Client: The target is a TonB C-terminal domain-containing protein from Ideonella: MAPPAPPASPVTLAATDLRYTVPPAQVYPRTSVRLGEQGTVLVRLVVDAQGLPTQVSVHKSSGHARLDEQALQALRAARFAPYTRNGQALPWTAIAPLEYSLE

The starting minibinder is: SPYAAEAAALIERLRRLSEAERQRVRARIRARWPRASDEQKFAFVVIAQVLRTGRAEGLVPITDGDEPPDDPDRPRVSRRKLVRAIRELLAQ

Consultant: Every structure and outcome here is a model's prediction, untested by experiment.

Client: If the binder carried Phe42→Arg + Arg52→Ser + Asp73→Tyr, would it bind more strongly?

Consultant: No, predicted binding weakens sharply, with no reliable pose. In the starting design, our template, helical Phe42 packs against target Arg30 and Val33, Arg52 hydrogen-bonds to target Ser101 and Glu103, and loop residue Asp73 to target Arg30 and Thr31. All three change together, so none can be singled out.

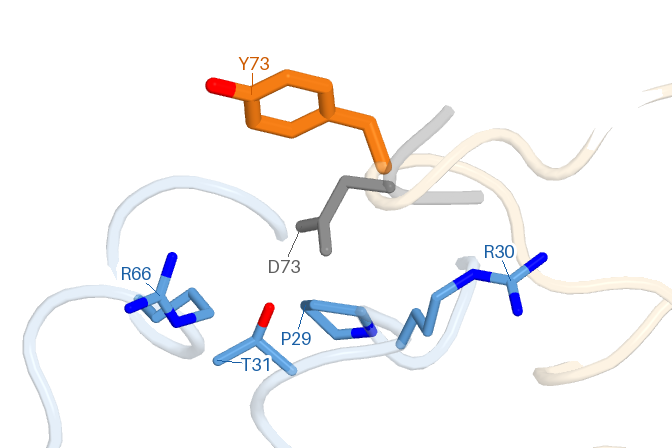
Asp73→Tyr laid onto the earlier pose near target Arg30 and Thr31, with the old side chain gray, the new orange and target residues blue. Only one of the repeated predictions is pictured each time, with dashes for its possible hydrogen bonds; the text goes by what most predictions agree on, which may be fewer bonds.

Client: Does Asp73→Phe + Pro75→Asn leave affinity intact?

Consultant: No, predicted affinity drops, and the placement is uncertain. Phenylalanine cannot make aspartate's side-chain hydrogen bonds, and asparagine replaces a loop proline that rests against target Val27, Tyr28 and Arg30.

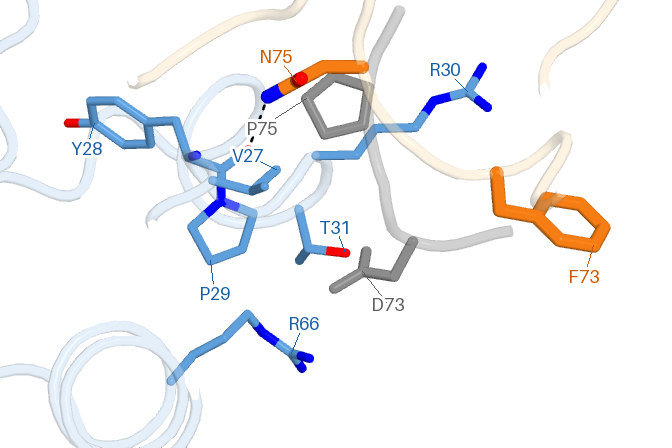
Asp73→Phe + Pro75→Asn near target Val27, Tyr28, Arg30 and Thr31.

Client: What does Phe42→Ile + Leu59→Glu do to the interaction?

Consultant: It loosens it greatly in the model, leaving no dependable pose. Loop residue Leu59 packs on target Gln26 and Tyr28 and pairs backbones with the latter. Putting a charge there while shrinking Phe42 plausibly disturbs two nonpolar contacts.

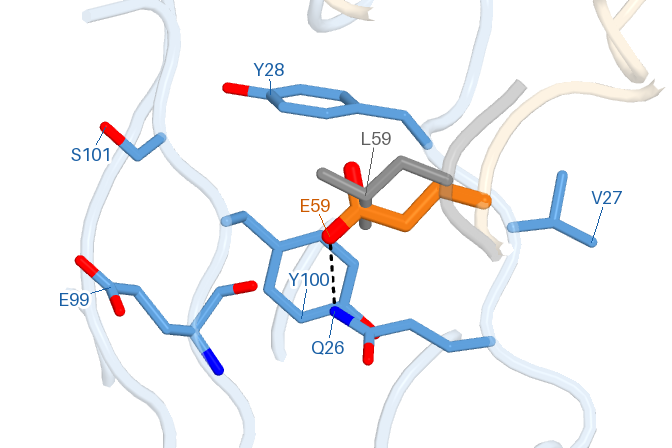
Leu59→Glu near target Gln26 and Tyr28.

Client: Does Leu59→Ile + Pro72→Ile leave binding unchanged?

Consultant: No, predicted binding goes down, without a clear pose. Pro72 only grazes target Arg30, but may stiffen its loop. Isoleucine keeps position 59 nonpolar, yet branches nearer the backbone and may fit less well.

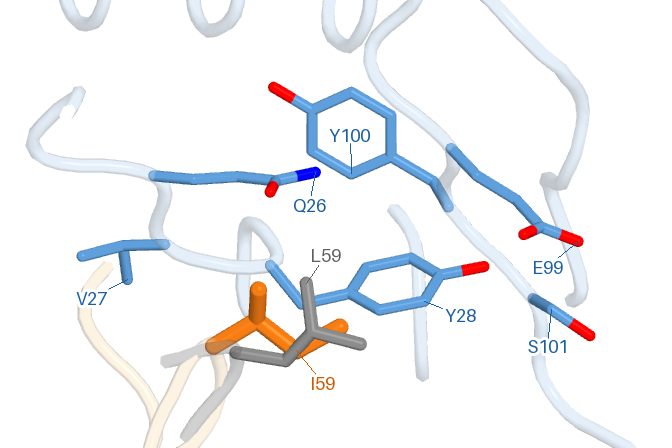
Leu59→Ile near target Gln26 and Tyr28.

Client: Does Phe42→Trp + Arg52→Lys compromise recognition?

Consultant: Yes, severely, the model predicts, and it cannot place the binder confidently. Both substitutions look conservative, but tryptophan needs more room against target Arg30 and Val33, and lysine offers fewer hydrogen-bond donors to target Ser101 and Glu103.

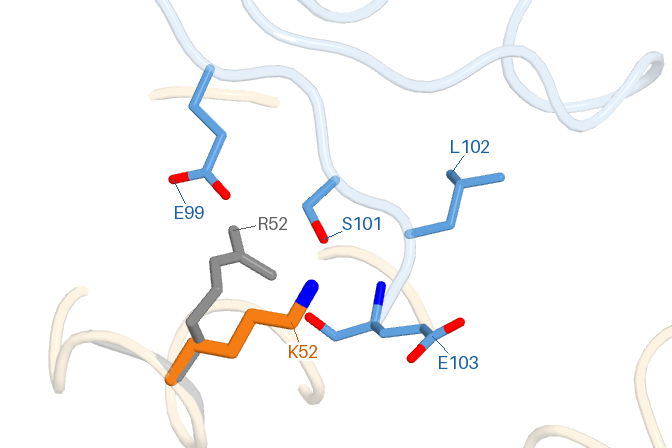
Arg52→Lys laid onto the earlier pose near target Ser101 and Glu103.

Client: Would Asp38→Ser + Arg74→Gly + Pro75→Asn strengthen binding?

Consultant: Yes, predicted binding strengthens, and this candidate becomes the template. Position 74 trades packing on target Val27 for a backbone hydrogen bond to target Arg30, perhaps through glycine's flexibility. Asn75 exchanges proline's packing for a hydrogen bond to the backbone of target Tyr28, while helical position 38 stays peripheral. Binder Asp73 also gains a salt bridge with target Arg66. The credit belongs to the set.

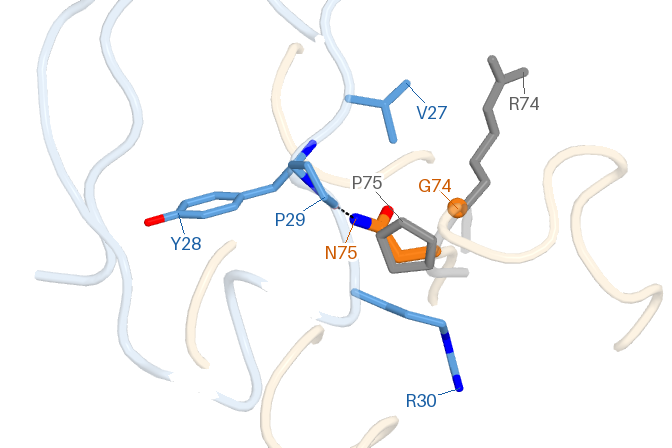
Arg74→Gly + Pro75→Asn near target Val27, Tyr28 and Arg30.

Client: Does Trp33→Arg + Ser38→Asp leave affinity intact?

Consultant: Predicted affinity actually increases, so both carry forward. Helical Trp33 packed on target Val33 and Leu102; arginine keeps the leucine contact and hydrogen-bonds to the valine's backbone. The restored Asp38 forms a salt bridge with target Arg30 and contacts target Arg34, an acid suiting a basic patch. Binder Arg26, Ile29 and Arg30 now reach target Glu103, although binder Arg52 loses its earlier hydrogen bonds and Asp73 its salt bridge.

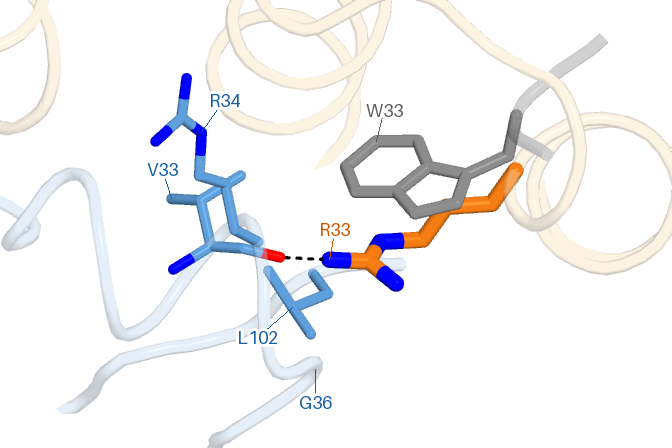
Trp33→Arg near target Val33 and Leu102.

Client: What does Phe42→Glu + Asp73→His do to the interaction?

Consultant: It loosens it, by prediction. Glu42 hardly reaches target Arg30 and Val33, where the ring packed. His73 keeps the backbone bond to target Arg30 but loses the bonds to target Thr31, and binder Asp38 loses its salt bridge. A nearby target arginine apparently does not guarantee that an acid will help.

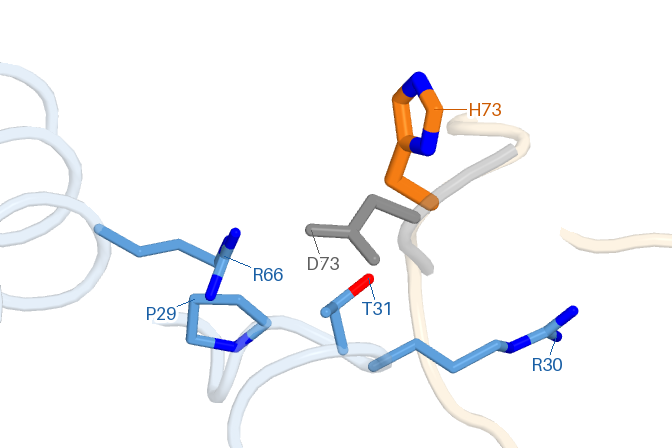
Asp73→His near target Arg30 and Thr31.

Client: Does Phe42→Leu + Arg52→Glu leave binding unchanged?

Consultant: No, predicted binding falls steeply. Leu42 still packs on target Val33 but no longer on target Arg30. In this template Arg52 forms a salt bridge with target Glu99, so glutamate turns attraction into likely repulsion.

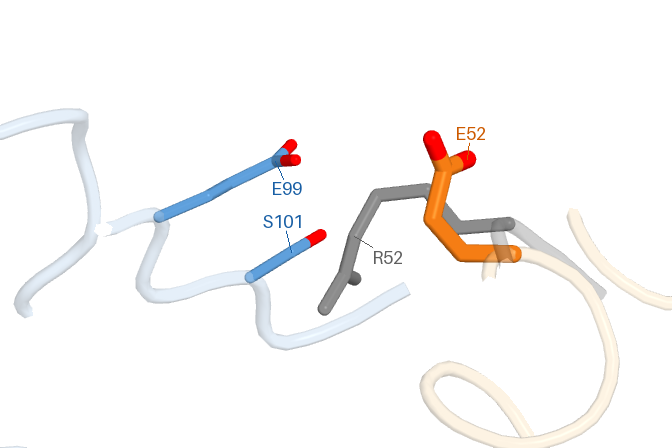
Arg52→Glu near target Glu99 and Ser101.

Client: Does Gly58→Lys + Asn75→Asp compromise recognition?

Consultant: Yes, predicted recognition suffers. Loop position 58 merely brushes target Gln26 and Val27 either way. Asp75 rests on target Arg30 but loses the hydrogen bond to the backbone of target Tyr28, perhaps because it lacks asparagine's donor group. Binder Asp73 also loses its backbone bond to target Arg30.

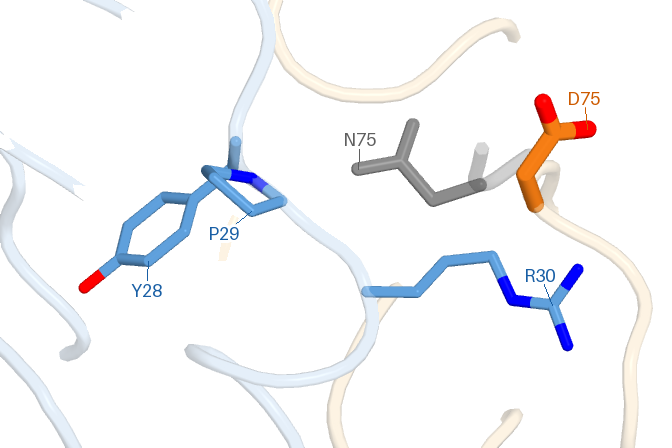
Asn75→Asp near target Tyr28 and Arg30.

Client: With Phe42→Lys + Val45→Gly, would binding get stronger?

Consultant: No, it is predicted to be far weaker, with no trustworthy pose. Val45, one helical turn from Phe42, packs on target Tyr28 and Val33. Glycine removes that side chain and tends to destabilize helices, while lysine brings positive charge toward target Arg30.

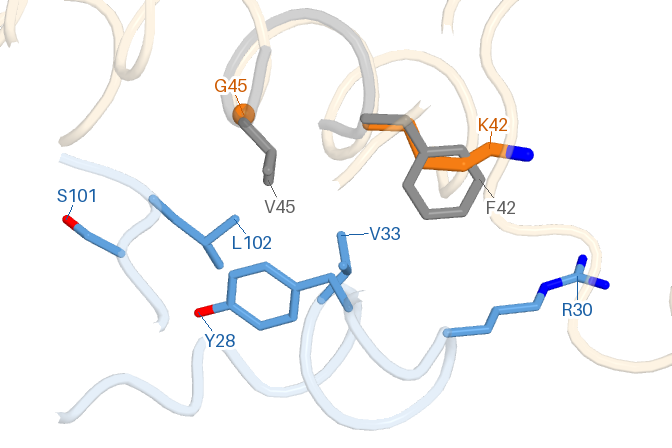
Phe42→Lys + Val45→Gly near target Tyr28, Arg30 and Val33.

Client: Does Gln49→Asn + Asn75→Pro leave affinity intact?

Consultant: Predicted affinity rises, making this candidate the template. The returning proline gives up the hydrogen bond to target Tyr28 and packs on target Val27 and Arg30. Helical position 49 has no stable target contact either way, so its contribution is unclear. Binder Asp73 loses its bonds to target Thr31 and its backbone pairing with target Arg30, which suggests these are dispensable here.

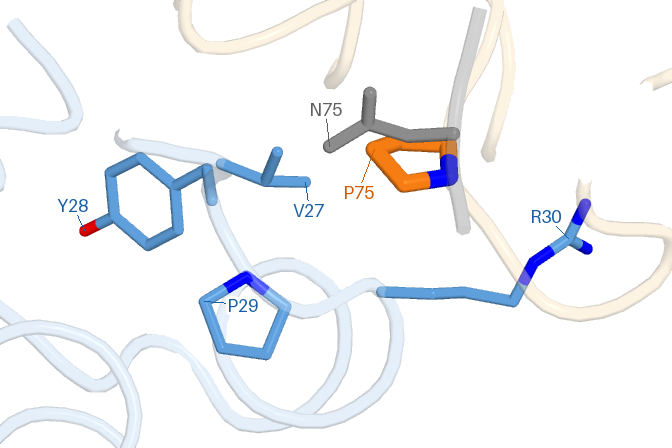
Asn75→Pro near target Val27, Tyr28 and Arg30.

Client: What does Phe44→Ile + Val45→Ile + Pro72→Arg do to the interaction?

Consultant: The modelled interaction loosens. Ile45 keeps valine's contacts and adds target Leu102, helical position 44 still only skims that leucine, and Arg72 loses proline's faint contact with target Arg30. Binder Arg26 and Asp38 lose packing on target Glu103 and Arg34, respectively. The local contacts do not clearly explain the decline.

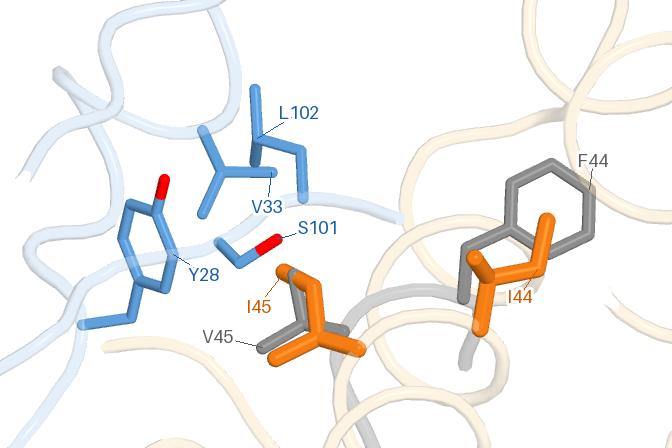
Phe44→Ile + Val45→Ile near target Tyr28, Val33 and Leu102.

Client: Does Arg33→Lys + Arg76→His leave binding unchanged?

Consultant: No, predicted binding drops substantially. Lys33 abandons packing on target Leu102 for a salt bridge with target Glu103, while binder Arg30 loses its own bridge to that glutamate. The lysine may simply displace an existing partner. In the loop, His76 gains only a glancing contact with target Arg30.

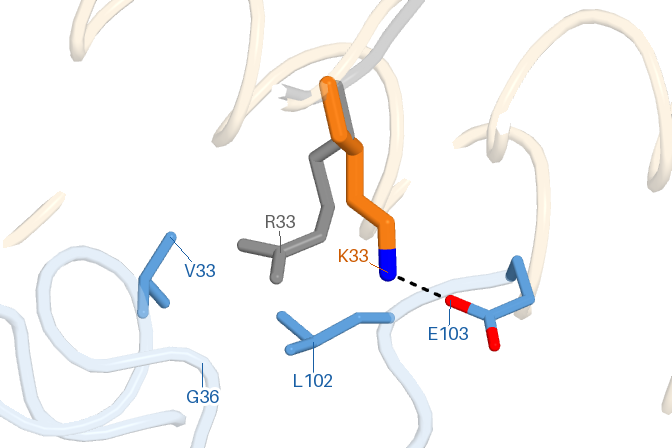
Arg33→Lys near target Leu102 and Glu103.

Client: Does Leu59→Gly + Gly74→Asn + Arg84→Ala compromise recognition?

Consultant: Yes, the model expects poorer recognition. Gly59 keeps the backbone hydrogen bonds to target Gln26 and Tyr28 but loses the packing, suggesting that the side chain matters too. Asn74 picks up target Val27 as binder Pro75 loses it, and helical position 84 has no lasting target contact. Binder Asp73 regains its hydrogen bonds, without rescuing the candidate.

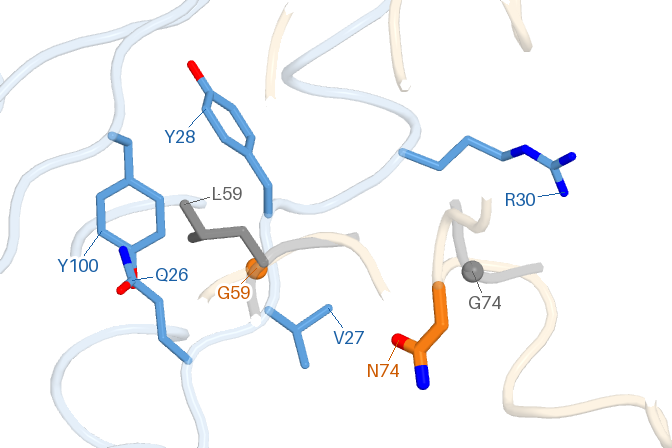
Leu59→Gly + Gly74→Asn near target Gln26, Val27 and Tyr28.

Client: Would Val45→Asp + Ala48→Asn + Pro75→Glu strengthen binding?

Consultant: No, predicted binding is much weaker, and no convincing pose emerges. Aspartate would put a charge against target Tyr28 and Val33, asparagine may crowd helical Ala48's contact with target Glu103, and glutamate removes the proline ring lying on target Val27 and Arg30.

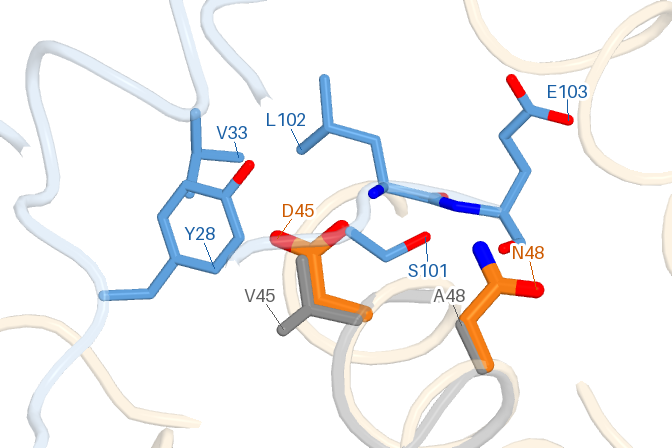
Val45→Asp + Ala48→Asn laid onto the earlier pose near target Tyr28, Val33 and Glu103.

Client: Which design is best overall?

Consultant: The template produced by Gln49→Asn + Asn75→Pro, which is predicted to bind far better than the start, with a confidently modelled interface. Positions 38 and 75 have reverted, leaving Trp33→Arg + Gln49→Asn + Arg74→Gly: SPYAAEAAALIERLRRLSEAERQRVRARIRARRPRASDEQKFAFVVIANVLRTGRAEGLVPITDGDEPPDDPDGPRVSRRKLVRAIRELLAQ

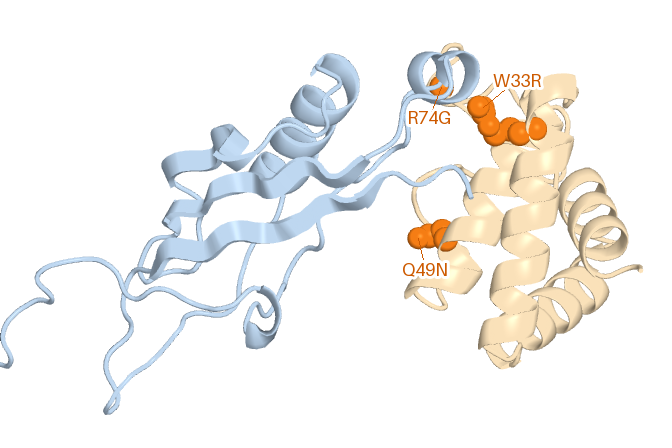
The final complex, target pale blue and binder pale orange, with side chains that differ from the start as orange spheres.

Client: What does this target want from a binder?

Consultant: The predictions favor a nonpolar center over target Tyr28, Val33 and their neighbors: Phe42, a compact Val45, and Leu59 with both its packing and its backbone bonds. Pro75 extends that packing onto target Val27 and Arg30.

Around it, they favor complementary charges. Binder Asp38 pairs with target Arg34, binder Arg52 with target Glu99, and binder Arg30 with target Glu103, which binder Arg26, Ile29 and the small Ala48 also contact. Binder Arg33 lies against target Leu102, and Gly74 may give its loop useful freedom.

They argue against charges at binder positions 42, 45 and 59, glycine at 45 or 59, an acid at 52, and assuming that lysine can stand in for arginine. Every candidate that replaced Phe42 fared worse, but substitutions always came in groups, so each single-position preference remains an inference.